Q: How does a binder grip a surface where aromatic rings, which favour burial, lie among acidic and basic groups that need water or a partner charge? That is the problem at this site on barstar, the barnase inhibitor, from Corynebacterium.

The target sequence is: MSVGRAYVAFDLDQVPHGDIQDFLHWFDLAAEFDDDSGTTTPELTRWYEALRAQYQPTPGWDGTKYFVARDFVWARISDAAAEDTARQLARELGVGFYITGDSTIKVELPDGTVIA

The starting 64-residue minibinder is: DEEEEELEAFMEFAWELFLDYVKEAFKERGIKVNAENIARAKGRFEIKYYDRILAFFRRLRARQ

The two are predicted to dock like this:
Amino acid sequence: MSVGRAYVAFDLDQVPHGDIQDFLHWFDLAAEFDDDSGTTTPELTRWYEALRAQYQPTPGWDGTKYFVARDFVWARISDAAAEDTARQLARELGVGFYITGDSTIKVELPDGTVIA
Amino acid sequence: DEEEEELEAFMEFAWELFLDYVKEAFKERGIKVNAENIARAKGRFEIKYYDRILAFFRRLRARQ
Repeated sequence: MSVGRAYVAFDLDQVPHGDIQDFLHWFDLAAEFDDDSGTTTPELTRWYEALRAQYQPTPGWDGTKYFVARDFVWARISDAAAEDTARQLARELGVGFYITGDSTIKVELPDGTVIA
Repeated sequence: DEEEEELEAFMEFAWELFLDYVKEAFKERGIKVNAENIARAKGRFEIKYYDRILAFFRRLRARQ
């Protein structure tokens, strides 16, 4: 059984990313309090819409699904091939990129900087 | 398959336990207990807890 990974694209202007612990603290609060309003920045909207067009939502706890908040988009995508697509899109659109549940905890910035 | 069905049931059980807490927290905060607010809370629950619950589920299955 293959369980999809969850990817986070985030707005560099609003989300702390100079230190990995500050980012993780922010994400913990965002995961607790933010709303899936469906409204976000233009760049994150493009990231979300491009991924959703290729990886349509599917039912179930392990299915493909999206959470679209003001400063980030979280995407669980069942198809593992999505990781490279999600990463490349984030780079092209100038947003931050993070993979949840990975044993290696890091944030990837669009200029190639890795915050770990 | 059978593992996928078991995981789905386990996640749903975990969510239903957490939902009791969510409803009480909504009442304390003056937030309406309705389908929209519950659905948003379910999304946050998944973002925060899915990977931890999955890891726990797999440890339980390995002991059987």

A: Every structure and binding effect here is a computed estimate, untested by experiment. Two binder helices surround target Trp61, and helix 2 also meets target Phe27, Phe67, Trp74 and nearby charges. Each mutant is compared with the template, the best design so far.

Q: Does E4P/E46A/Y50R favour or disfavour binding?

A: It is predicted to disfavour binding strongly, leaving no reliable pose. In the template, binder Glu46 pairs with target Lys65 and Arg76, binder Tyr50 rests on target Trp61, and binder Glu4 touches target Met1. Disrupting these contacts or putting proline in helix 1 could be responsible.

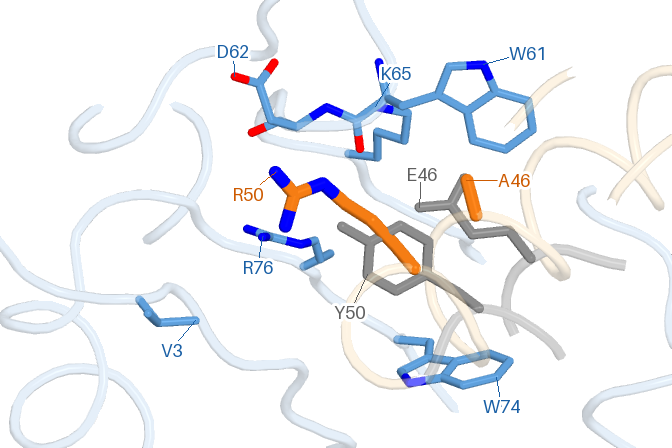
Y50R and E46A are shown with old side chains gray, new ones orange, and target residues including Trp61, Lys65 and Arg76 blue. In every panel, a dashed line is a polar contact in that particular model; some don't hold up in repeat predictions, and the text doesn't count them.

Q: Suppose E8R/F45Y/L54K were present. Would this be a poorer binder?

A: Yes, a far poorer one in the model, which cannot place it confidently. Binder Glu8 and Phe45 originally touch target Trp61, and binder Leu54 meets target Val3. A hydroxyl and new positive charges may suit these nonpolar partners badly.

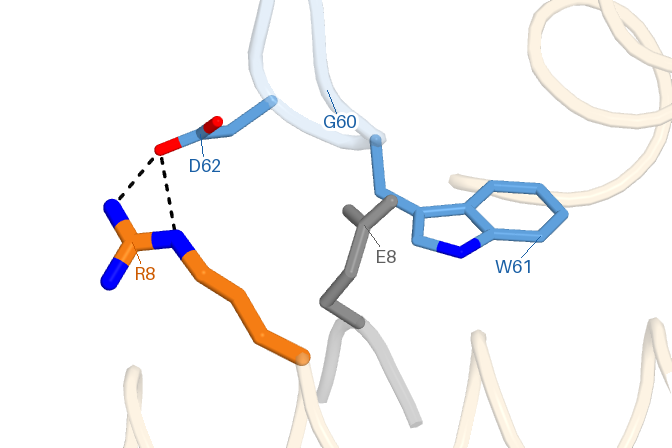
E8R is shown beside target Gly60, Trp61 and Asp62.

Q: In the model, does E46P/K48R tighten or loosen the complex?

A: It loosens the modelled complex greatly, and no clear pose emerges. Arginine keeps the charge that binder Lys48 offers target Asp28 and Glu32, but proline cannot make Glu46's salt bridges and probably distorts helix 2.

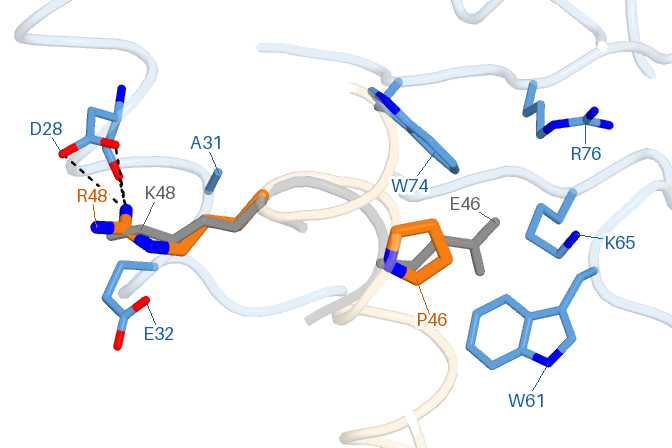
E46P and K48R appear with target Asp28, Glu32, Lys65 and Arg76.

Q: Is R58W favourable for binding?

A: No, it is predicted to be unfavourable. Arg58, on binder helix 2, only grazes target Met1 and Val3, whereas tryptophan lies against that methionine. The contacts do not explain the decline.

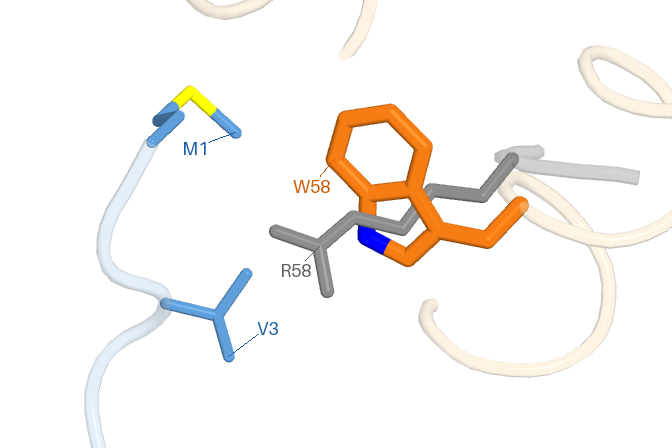
R58W is shown near target Met1 and Val3.

Q: Would E8I/K48L make a poorer binder?

A: Yes, a much poorer one is predicted, with its placement uncertain. Hydrocarbon side chains cannot reproduce binder Glu8's hydrogen bond to the target Trp61 backbone or binder Lys48's salt bridges to target Asp28 and Glu32. Either loss could matter.

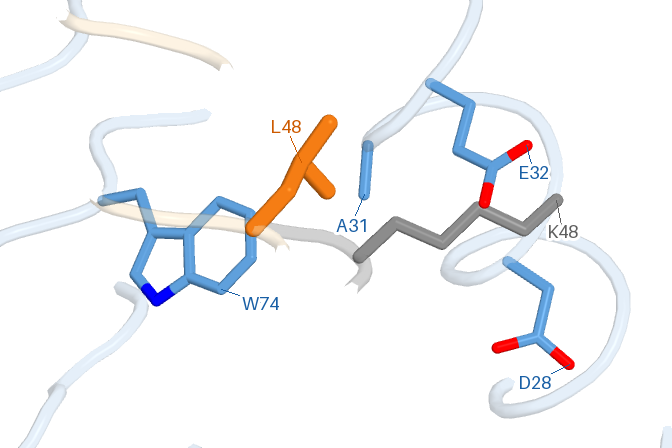
K48L appears with target Asp28, Ala31, Glu32 and Trp74.

Q: Does E12D/R63L tighten or loosen the complex?

A: It tightens the modelled complex and becomes the template. The shorter Asp12 on binder helix 1 keeps the hydrogen bond to target Trp61, while position 63 has no steady contact before or after. Elsewhere, binder Arg40 gains a salt bridge to target Asp35, and binder Arg58 a hydrogen bond to the target Ser2 backbone, so the benefit may be indirect.

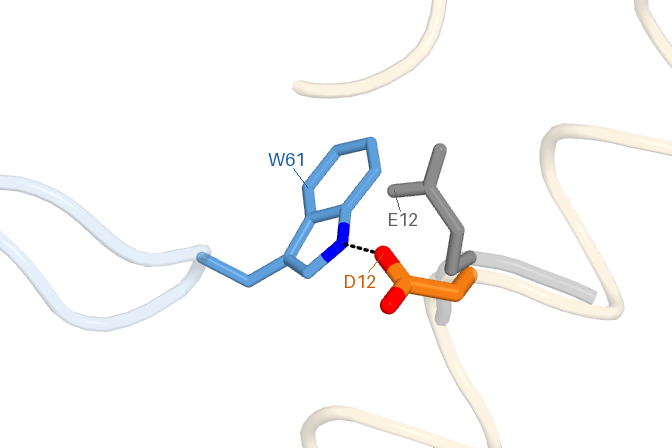
E12D is shown beside target Trp61.

Q: Does E36R/A39S/E46A favour binding?

A: It disfavours predicted binding. Binder positions 36 and 39, on helix 2, make no lasting contact either way. Ala46 still touches target Trp61 and Lys65 but loses target Trp74 and both salt bridges, a plausible cost, and the binder shifts.

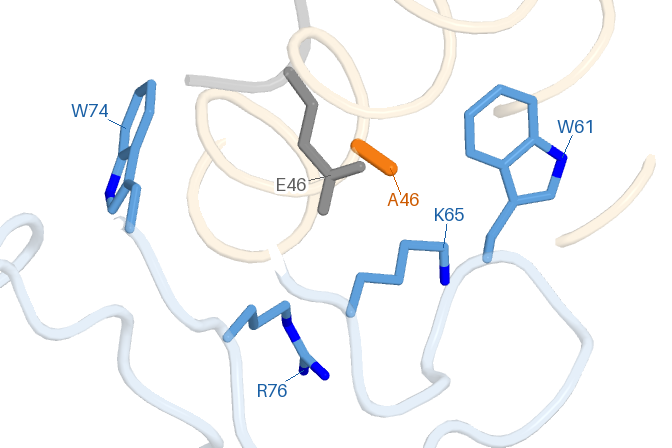
E46A appears with target Trp61, Lys65, Trp74 and Arg76.

Q: With E8F/I47E/Y50H, would the binder be poorer?

A: Yes, far poorer by prediction, with no dependable pose. Binder Ile47 sits among target Phe27, Ala31, Phe67 and Trp74, where burying a carboxylate should be costly. The other replacements both alter partners of target Trp61 and may share the blame.

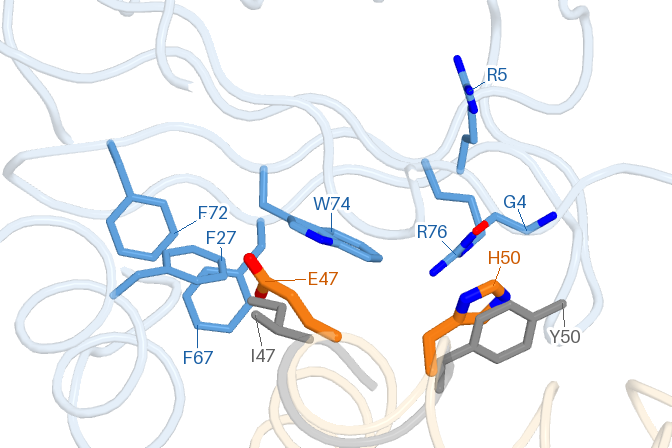
I47E and Y50H are overlaid on the template's pose, near target Phe27, Phe67, Trp74 and Arg76.

Q: Is the complex tighter or looser with E8W?

A: Looser, in the model. Tryptophan touches target Val3, Trp61 and Asp62 and removes a like-charge pairing, but gives up binder Glu8's hydrogen bond to the target backbone. Binder Asp51 also loses its salt bridge to target Arg76. The new packing apparently cannot compensate.

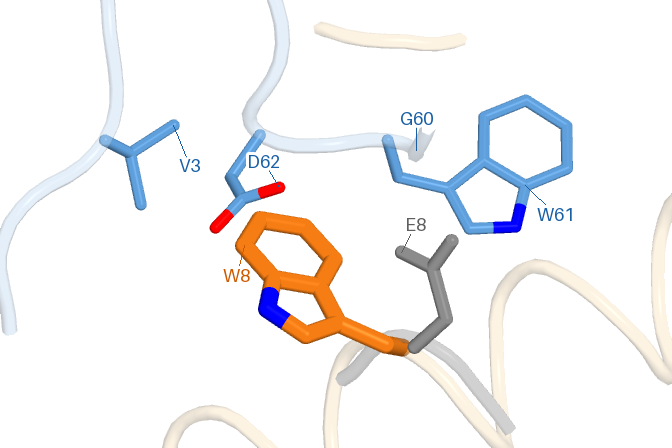
E8W is shown with target Val3, Gly60, Trp61 and Asp62.

Q: Does E36R/E46A help or hinder binding?

A: It is predicted to hinder it. Binder position 36 again has no steady partner, and Ala46 retains only target Trp61. Losing Glu46's reach to target Lys65, Trp74 and Arg76 is the likelier cause.

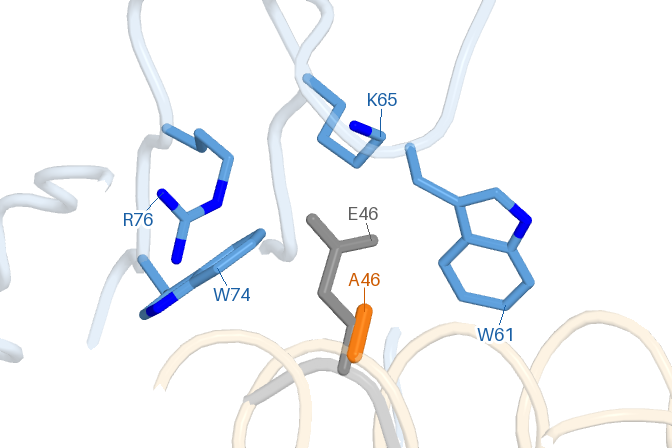
E46A is drawn among target Trp61, Lys65, Trp74 and Arg76.

Q: Suppose M11S were present. Would binding suffer?

A: Yes, severely in the model, which finds no convincing pose. Met11 on binder helix 1 lies against target Trp61, and small, polar serine probably cannot cover that ring.

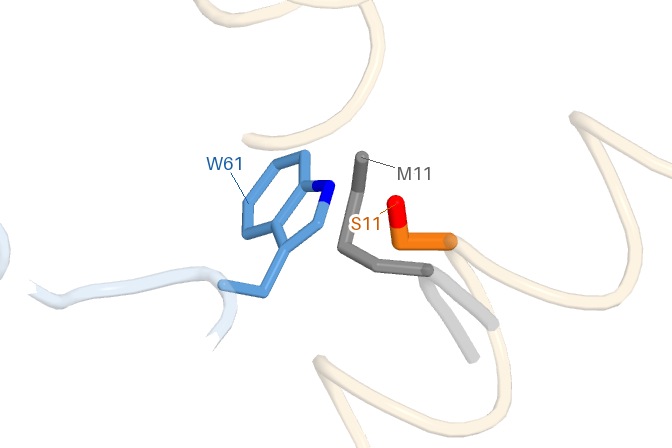
M11S appears beside target Trp61.

Q: Does E8R/W15M/E46W tighten or loosen the complex?

A: It loosens the computed complex. Binder Arg8 touches target Trp61 without the former hydrogen bond, and binder Met15 loses the contact tryptophan makes there. Binder Trp46 keeps glutamate's packing partners but no salt bridges. Binder Asp12 and Lys42 also lose contacts with target Trp61, suggesting a disrupted enclosure.

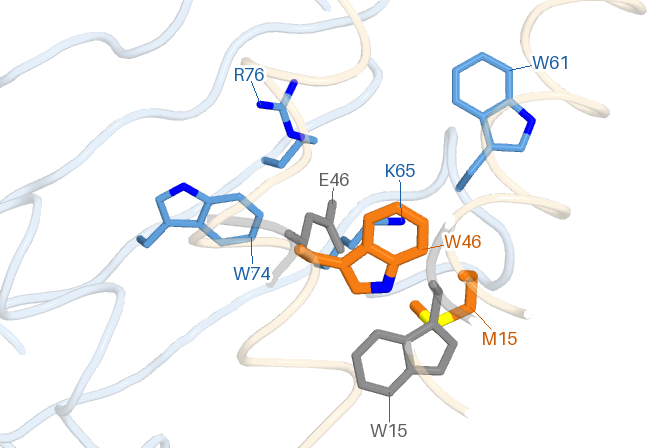
E46W and W15M are shown with target Trp61, Lys65, Trp74 and Arg76.

Q: Is binding favoured or disfavoured by E16S/E46A?

A: Strongly disfavoured, the model says, and the pose is unresolved. Alanine again removes binder Glu46's salt bridges. Glu16 on helix 1 has no steady target contact, so the size of this decline is unexplained.

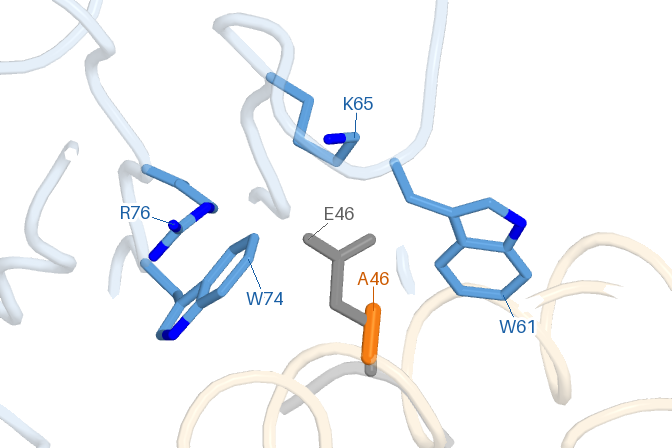
E46A is shown near target Trp61, Lys65, Trp74 and Arg76.

Q: Would M11E/I47L/K48R give a poorer binder?

A: Yes, a far poorer one is expected, with no trustworthy pose. Glutamate puts charge where binder Met11 covers target Trp61, which fits a need for nonpolar bulk there. Reshaping binder Ile47 and Lys48 may also contribute.

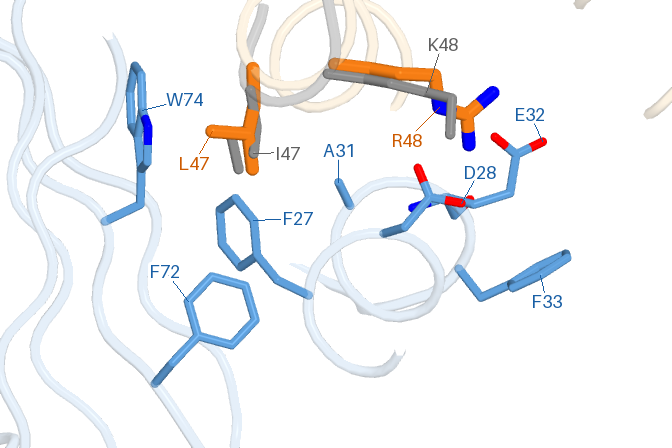
I47L and K48R are overlaid on the template's pose, near target Phe27, Asp28, Glu32 and Trp74.

Q: Does E4K/G43L/E46M tighten or loosen the complex?

A: It tightens the modelled complex and becomes the template. Binder Lys4 turns repulsion from target Asp62 into a salt bridge. On binder helix 2, Leu43 presses against target Lys65 and Phe67, where glycine hardly reaches. Binder Met46 forfeits glutamate's salt bridges but still spans target Trp61, Lys65 and Trp74. Those bridges are thus dispensable in this combination, though no single replacement can take the credit.

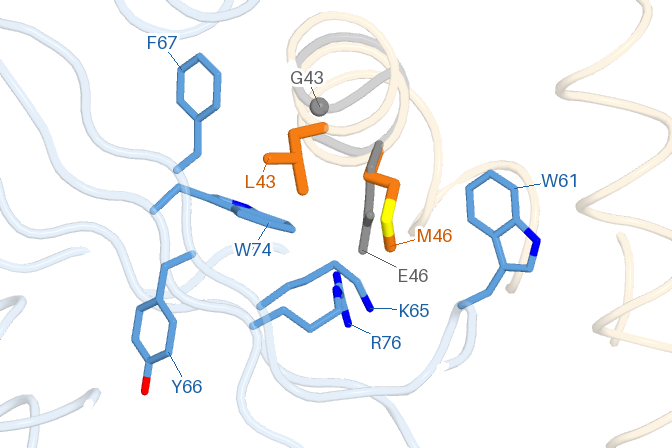
E46M and G43L appear with target Trp61, Lys65, Phe67 and Trp74.

Q: Does L7F favour or disfavour binding?

A: It favours predicted binding and is carried into the template. Like leucine, Phe7 on binder helix 1 lies against target Met1, while binder Tyr50 gains a hydrogen bond to the target Trp61 backbone. The larger ring may seat the helices better.

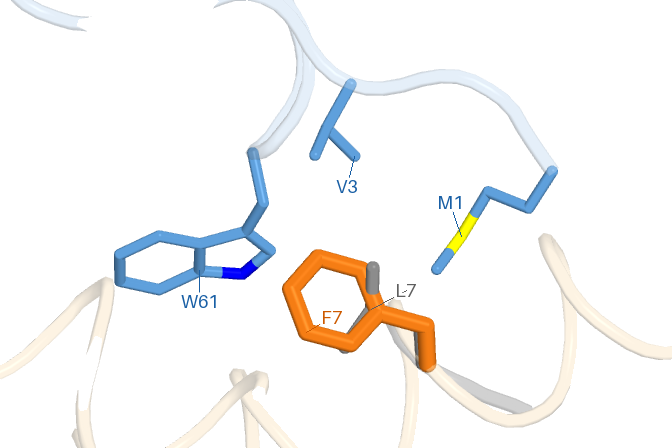
L7F is shown with target Met1, Val3 and Trp61.

Q: Suppose L43Q were present. Would the binder be poorer?

A: Yes, far poorer in the model. Binder Gln43 keeps leucine's contact with target Phe67 but loses target Lys65, and binder Arg44 comes off that phenylalanine. A polar amide probably suits the ring and lysine's hydrocarbon stem less well.

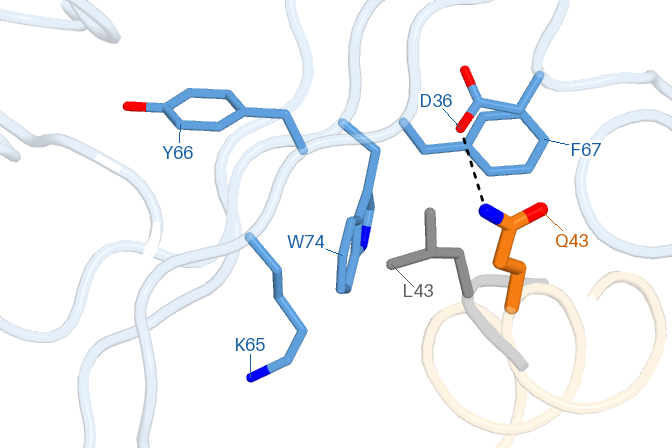
L43Q appears near target Lys65, Tyr66 and Phe67.

Q: Does M46A tighten or loosen the complex?

A: It loosens the predicted complex. Alanine keeps target Trp61 but loses target Lys65 and Trp74, and binder Tyr50's hydrogen bond disappears. With no charge changing, this suggests that reach matters at position 46.

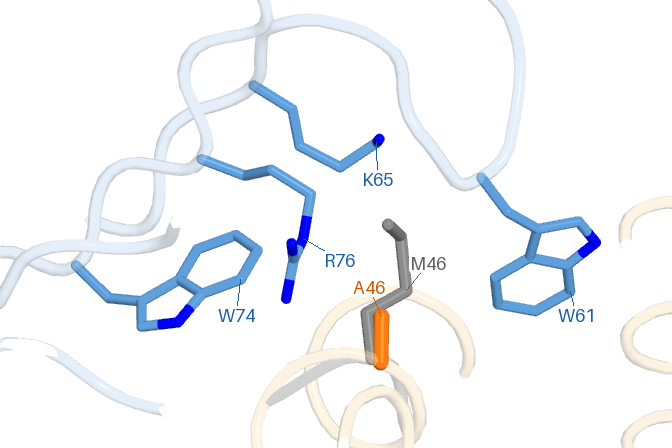
M46A is shown with target Trp61, Lys65, Trp74 and Arg76.

Q: Which design is best overall?

A: The one carrying E4K/L7F/E12D/G43L/E46M/R63L, which has a confidently modelled interface and is predicted to bind far better than the start.

Its sequence is: DEEKEEFEAFMDFAWELFLDYVKEAFKERGIKVNAENIARAKLRFMIKYYDRILAFFRRLRALQ

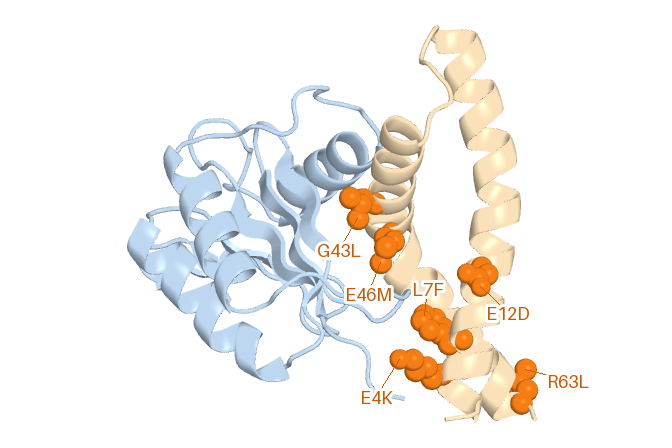
The final complex shows the target pale blue, the binder pale orange, and side chains that differ from the start as orange spheres.

Q: What does this target want from a binder?

A: The predictions favour enclosing target Trp61 with binder Met11, Trp15, Phe45 and Tyr50, plus hydrogen bonds from binder Glu8 and Asp12. They favour substantial nonpolar side chains at binder positions 43, 46 and 47, covering target Lys65, Phe67 and Trp74, and phenylalanine at 7 against target Met1. Around these, binder Lys4, Lys48 and Asp51 pair with opposite target charges, though their separate contributions are unknown.

The predictions argue against shrinking binder positions 11 or 46, making 43 polar, or placing tryptophan at 8 or 58. Helical prolines and a charge at 47 also look unfavourable, but that evidence comes only from combined replacements.